The target was an ImpA N-terminal domain-containing protein from Pseudomonas.

Target sequence: MSEVEGLITRLQQCADGFRLGHDVEAAMTMVQLIEAAQAVIDSAAPEQRQDWEALLGLMFECQQGQNWLALADYLQYECVELLRCVGIR

Starting nanobody, numbered sequentially along the chain: QVQLQESGGGLVQAGDSLRLSCAASGRIDNIKAIGWFRQAPGKEREFVAASSDRSDVADSVKGRFTISRNNAKNTVYLQMNSLKPEDTAVYYCVALVAVYFGNGGTYRLPLYWGQGTQVTVSS

Folding the sequences together gives this model.
Amino acid sequence: MSEVEGLITRLQQCADGFRLGHDVEAAMTMVQLIEAAQAVIDSAAPEQRQDWEALLGLMFECQQGQNWLALADYLQYECVELLRCVGIR
Amino acid sequence: QVQLQESGGGLVQAGDSLRLSCAASGRIDNIKAIGWFRQAPGKEREFVAASSDRSDVADSVKGRFTISRNNAKNTVYLQMNSLKPEDTAVYYCVALVAVYFGNGGTYRLPLYWGQGTQVTVSS
């Protein structure tokens, strides 16, 4: 639970990095956070794992299109919400 | 698969300069960004600098460290000026690489890490 809460805080800080224009630093940090989030999601229900894979696809499209503000929104809201749902179980 | 080889580390005195090099080889056409992290003893790895279409340098070393690259040699450089004892760390070259995985069209952006090179700055 506190491990998931720490991850959520770092995801929100990473989203702030994108919004502040530190997109290269934030993009590299995001990979570490996504790897940590993946470890949490690996124990989740199949539908939550499927939702996570769809979300990763959306975030990759943002990164490829350099849509940093949309990417920040996915990190701060969709990623965090999914992790909170997994953490309750 | 991307391979990263760092060089240029060493022992220097405060105020000195060092230049680190990182040569990338393998499947380098998918590298989206390449740069440097460092890890001091007992601390977490921290971002130092990276280059893509743009360059970012961590606030803690801004003005002292500069990142550059030679695309013809697939090499990235970290110029470290006015070194301080707190810059003592293992410096890792890191590449952000786009990789396509999975049957459903899942994309990943893993980090590839070099072996690290030690930089020690004495008083």

All structures and binding effects described here were predicted by computation rather than measured in a laboratory.

## Round 1: position 52

Glycine in place of Ser52, in the binder's CDR2, improved predicted binding. Both residues only grazed target Val24, while binder Arg108 in CDR3 gained contact with target Phe60. Glycine may have let the loop settle more comfortably, though the local contacts showed no cause. This design became the reference.

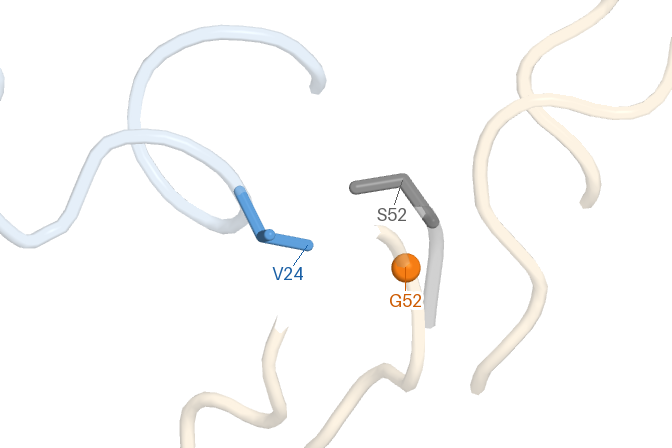
Glycine in place of Ser52 near target Val24, with the old side chain gray, the new orange and target residues blue. The close-ups each come from a single predicted structure, whose polar contacts are dashed; the description keeps to bonds found in a majority of the models.

## Round 2: positions 53, 96 and 108

Asparagine in place of both Asp53 and Leu96, with serine in place of Arg108, left predicted binding about the same. Position 53 lost its hydrogen bond to target Gln66, but the CDR3 residues Asn96 and Ser108 still lay against target Met28 and Phe60, respectively. The hydrogen bond therefore seemed dispensable. The reference was kept.

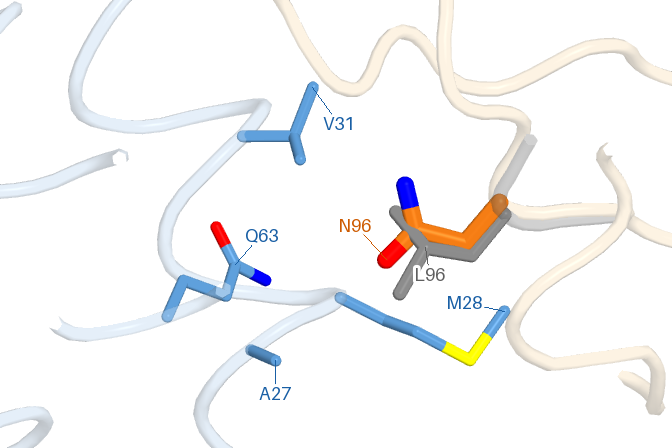
Asparagine in place of Leu96, with target Ala27, Met28, Val31 and Gln63.

## Round 3: positions 35, 54 and 111

With histidine in place of Gly35, tyrosine in place of Arg54 and phenylalanine in place of Leu111, the binder came out far behind in the prediction. It could not be placed reliably on the target. In the reference, Gly35 of CDR1 skimmed target Met28, Arg54 formed a salt bridge with target Asp23, and Leu111 rested on target Met28, Val31 and Gln32. Crowding and the lost charge were both plausible causes.

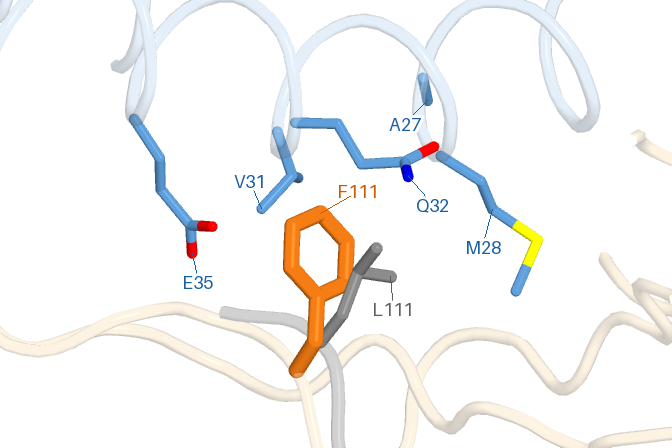
Phenylalanine in place of Leu111, overlaid on the reference pose, with target Met28, Val31 and Gln32.

## Round 4: positions 53, 100 and 110

Histidine in place of Asp53, threonine in place of Tyr100 and alanine in place of Pro110 were together predicted to stabilize the complex. Position 53 exchanged its hydrogen bond to target Gln66 for one to Asp23, although binder Arg54 lost its salt bridge there. In CDR3, position 100 made no lasting contact and position 110 only brushed target Val31, before and after. Removing a negative charge near Asp23 may have helped, but asparagine had done so in round 2 without a net gain. All three substitutions entered the reference.

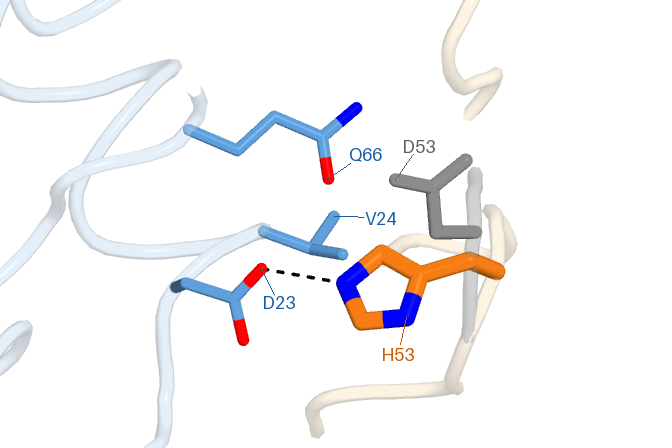
Histidine in place of Asp53, with target Asp23, Val24 and Gln66.

## Round 5: positions 52 and 96

Predicted binding fell sharply with proline in place of Gly52 and isoleucine in place of Leu96. No dependable binding geometry emerged. Proline restricts the backbone and may have distorted CDR2 beside target Val24, while isoleucine, which branches close to the backbone, may have fitted poorly against target Met28.

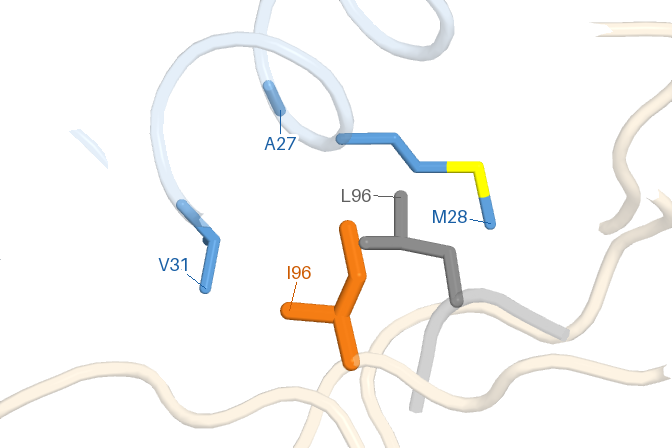
Isoleucine in place of Leu96, with target Ala27, Met28 and Val31.

## Round 6: positions 50, 94 and 108

Tyrosine in place of Ala50, with phenylalanine in place of both Val94 and Arg108, was predicted to destabilize the complex severely. The binder's position was again uncertain. Ala50 and Val94 had both touched target Met28, so two new rings may have overfilled the space around it. The effect of the third ring, where Arg108 had met target Phe60, could not be separated.

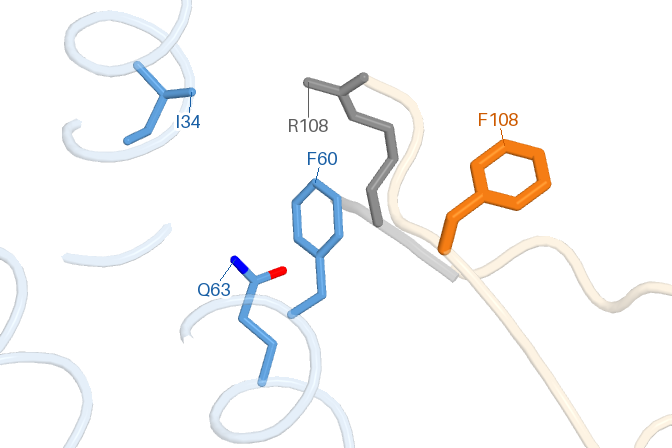
Phenylalanine in place of Arg108, overlaid on the reference pose, with target Ile34, Phe60 and Gln63.

## Round 7: position 56

Glutamate in place of Asp56, in CDR2, made no appreciable difference to predicted binding. Both acids hydrogen-bonded to the backbone of target Val24 and Glu25. The longer side chain gained contact with Val24 but brought its charge near target Asp23 and Glu25, and these effects may have cancelled. The reference retained aspartate.

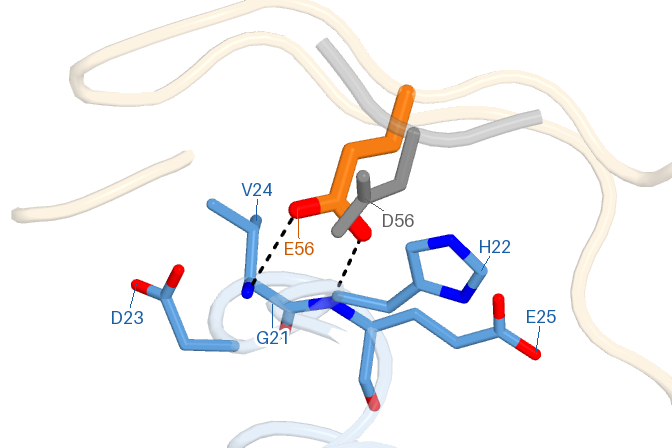
Glutamate in place of Asp56, with target Gly21 through Glu25.

## Round 8: positions 106 and 107

Arginine in place of Thr106 and glycine in place of Tyr107 came out ahead in the prediction. Neither new CDR3 residue did much directly: Arg106 had no stable partner, and Gly107 gave up the tyrosine's contact with target Gln64 and only grazed Phe60. Elsewhere, binder His53 gained contact with target Trp68, Ala98 with Phe60, and Leu109 with Val31. Binder Arg108 left Phe60 and, in this design, formed a salt bridge with target Glu53. The gain probably came from a repositioned loop, and both substitutions were carried forward.

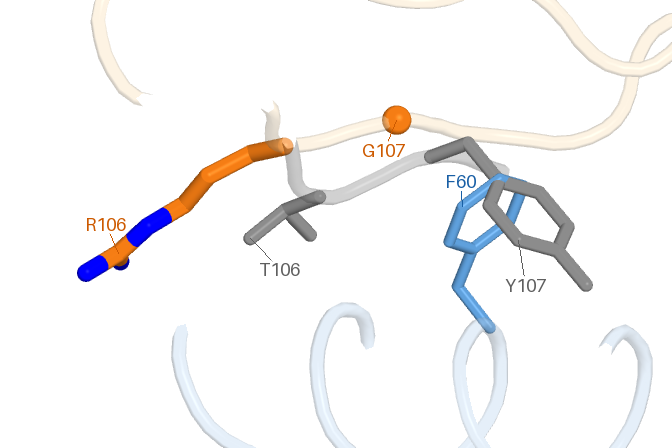
Glycine in place of Tyr107 and arginine in place of Thr106 near target Phe60, with the old binder overlaid on the new pose.

## Round 9: positions 54, 98 and 108

Predicted binding was reduced by lysine in place of both Arg54 and Arg108, together with arginine in place of Ala98. Lys54 preserved the bonds to target Gly21 and Asp23, but Arg98 lost alanine's close fit against target Phe60. Lys108 lost the contacts with target Glu53 and Leu56, although binder Arg106 took up a salt bridge to Glu53. The CDR3 changes looked the likelier cause.

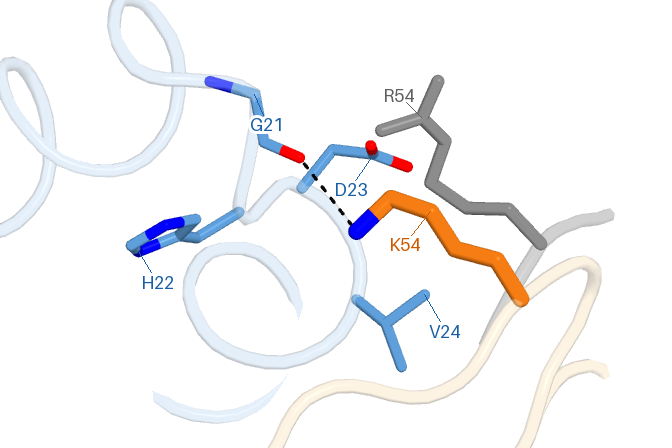
Lysine in place of Arg54, with target Gly21, His22, Asp23 and Val24.

## Round 10: positions 34 and 54

Leucine in place of Ile34 and lysine in place of Arg54 left predicted binding essentially unchanged. Position 34, in CDR1, remained at the fringe of target Met28. Lysine again reproduced the salt bridge to target Asp23 and the hydrogen bond to the Gly21 backbone, suggesting that either basic residue served. The reference stood.

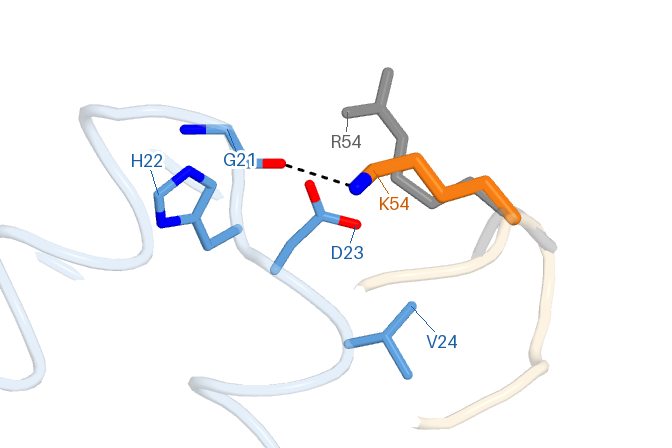
Lysine in place of Arg54 beside target Gly21 through Val24.

## Round 11: position 111

Threonine in place of Leu111 greatly reduced predicted binding. It still touched target Val31 and hydrogen-bonded to Gln32, but no longer reached Met28. Binder Leu109 also lost target Val31, and His53 lost Trp68. A new hydrogen bond apparently could not replace leucine's cover of this nonpolar helical surface.

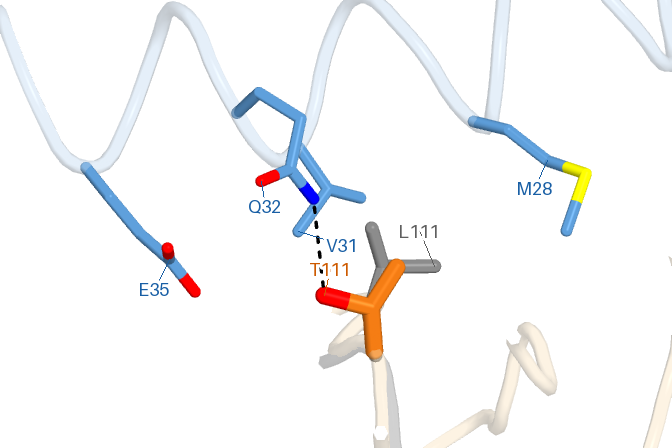
Threonine in place of Leu111, with target Met28, Val31, Gln32 and Glu35.

## Round 12: positions 35 and 56

Serine in place of Gly35 and glutamine in place of Asp56 put the design far behind in the prediction. Gln56 kept the backbone hydrogen bonds and added one to target Asp23. Ser35 pressed against target Met28, which lost contact with binder Ala50 and Val94. Even a small side chain at 35 may thus have displaced the methionine, although glutamine could have shared the blame.

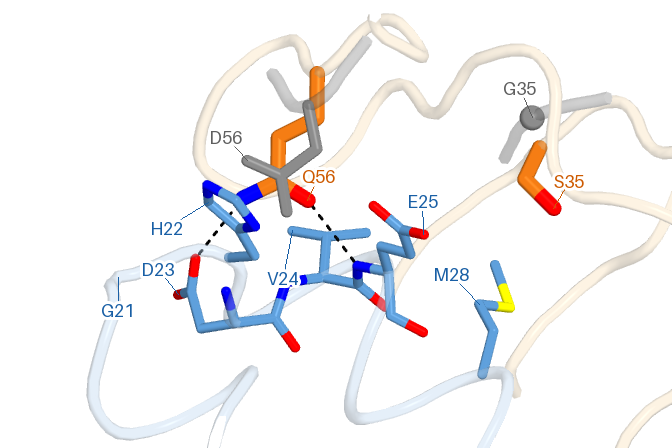
Glutamine in place of Asp56 and serine in place of Gly35, with target Gly21 through Glu25 and Met28.

## Round 13: positions 53, 54 and 107

Tyrosine in place of His53, lysine in place of Arg54 and aspartate in place of Gly107 were predicted to destabilize the complex. Yet Tyr53 hydrogen-bonded to target Asp23 and Trp68, Lys54 kept the salt bridge, and Asp107 lay against target Phe60. These richer contacts did not explain the loss, though a carboxylate may have been costly beside the nonpolar ring.

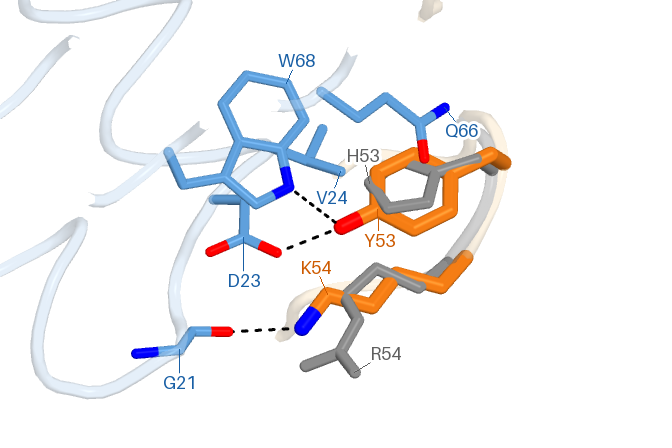
Tyrosine in place of His53 and lysine in place of Arg54, with target Gly21, Asp23, Val24 and Trp68.

## Round 14: positions 52 and 53

With leucine in place of Gly52 and glutamine in place of His53, predicted binding dropped steeply. Leu52 gained contact with target Val24, but Gln53 held neither Asp23 nor Trp68, and binder Asp56 lost its hydrogen bond to the Val24 backbone. Bulk at 52 may have pushed CDR2 out of register.

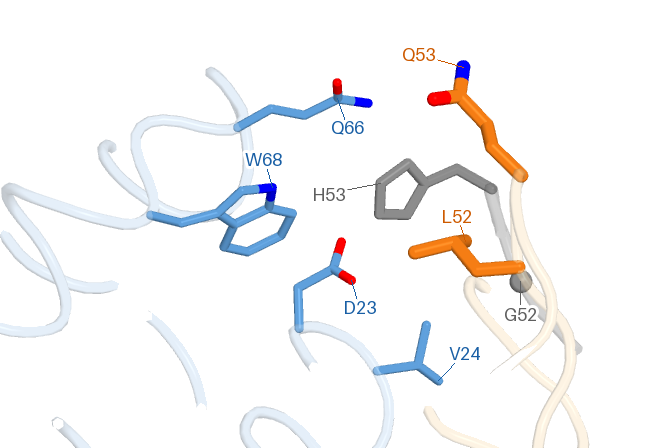
Glutamine in place of His53 and leucine in place of Gly52, with target Asp23, Val24, Gln66 and Trp68.

## Round 15: positions 53, 98 and 107

Tyrosine in place of both His53 and Gly107, plus lysine in place of Ala98, came out far behind in the prediction. Tyr53 bonded to target Asp23 but missed Trp68, while Tyr107 returned to target Gln64. Binder residues 98 and 109 both lost target Phe60, and Arg108 moved back onto it. This suggested that the arrangement reached in round 8 had been undone.

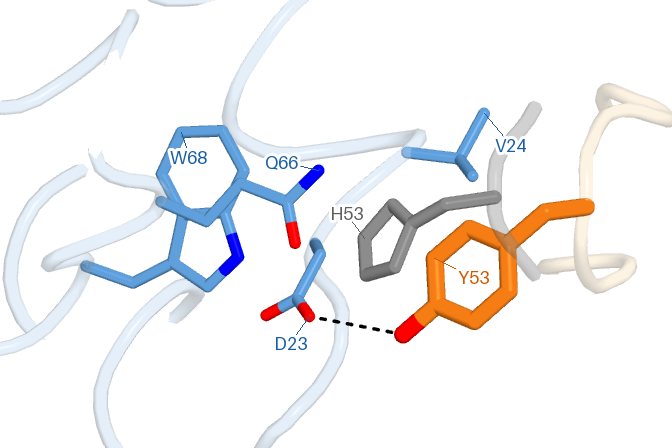
Tyrosine in place of His53, with target Asp23, Val24, Gln66 and Trp68.

## Round 16: position 111

Tyrosine in place of Leu111 was predicted to destabilize the complex strongly. It contacted target Val31 and Gln32 and hydrogen-bonded to the Gln32 backbone. As with threonine, however, position 111 lost target Met28 and binder His53 lost Trp68. With both a smaller and a larger residue faring badly, leucine's shape and nonpolar character appeared to matter.

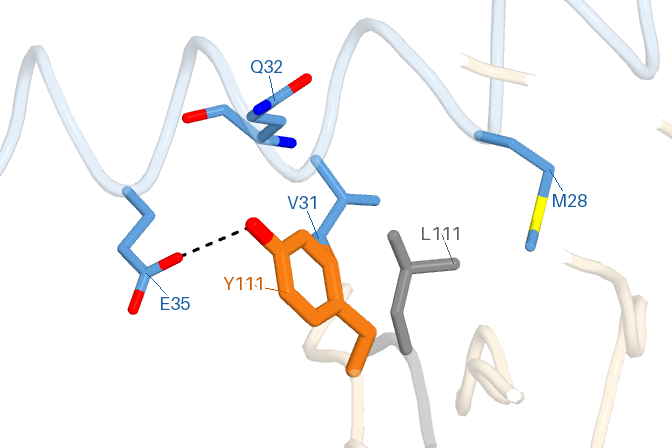
Tyrosine in place of Leu111, with target Met28, Val31, Gln32 and Glu35.

## What the predictions favored

The best design was the reference from round 8, which carried Gly52, His53, Thr100, Arg106, Gly107 and Ala110. Its interface was modelled with confidence, and its predicted binding was far better than that of the starting nanobody.

Final sequence: QVQLQESGGGLVQAGDSLRLSCAASGRIDNIKAIGWFRQAPGKEREFVAASGHRSDVADSVKGRFTISRNNAKNTVYLQMNSLKPEDTAVYYCVALVAVTFGNGGRGRLALYWGQGTQVTVSS

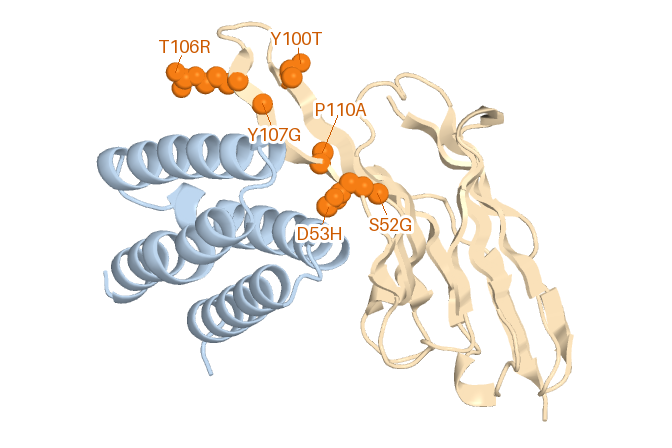
The final complex, with the target pale blue, the binder pale orange and side chains that differ from the start as orange spheres.

The predictions favored a close nonpolar fit around target Met28, supplied by binder Phe37, Ala50, Val94, Leu96 and Leu111, with Gly35 leaving room. Leu111, which also covered target Val31 and Gln32, was the clearest individual requirement. Target Phe60 was best met by binder Ala98 and Leu109, with glycine at 107 and Arg108 reaching target Glu53.

Around target residues 21 to 25, the favored CDR2 had glycine at 52, histidine at 53 between target Asp23 and Trp68, a basic residue at 54, and an acid at 56 to accept backbone hydrogen bonds.

The predictions argued against added bulk around target Met28, proline or leucine at binder position 52, and long basic side chains at 98, although these were tested only in combinations. They also disfavored trading the nonpolar fit of Leu111 for a hydrogen bond.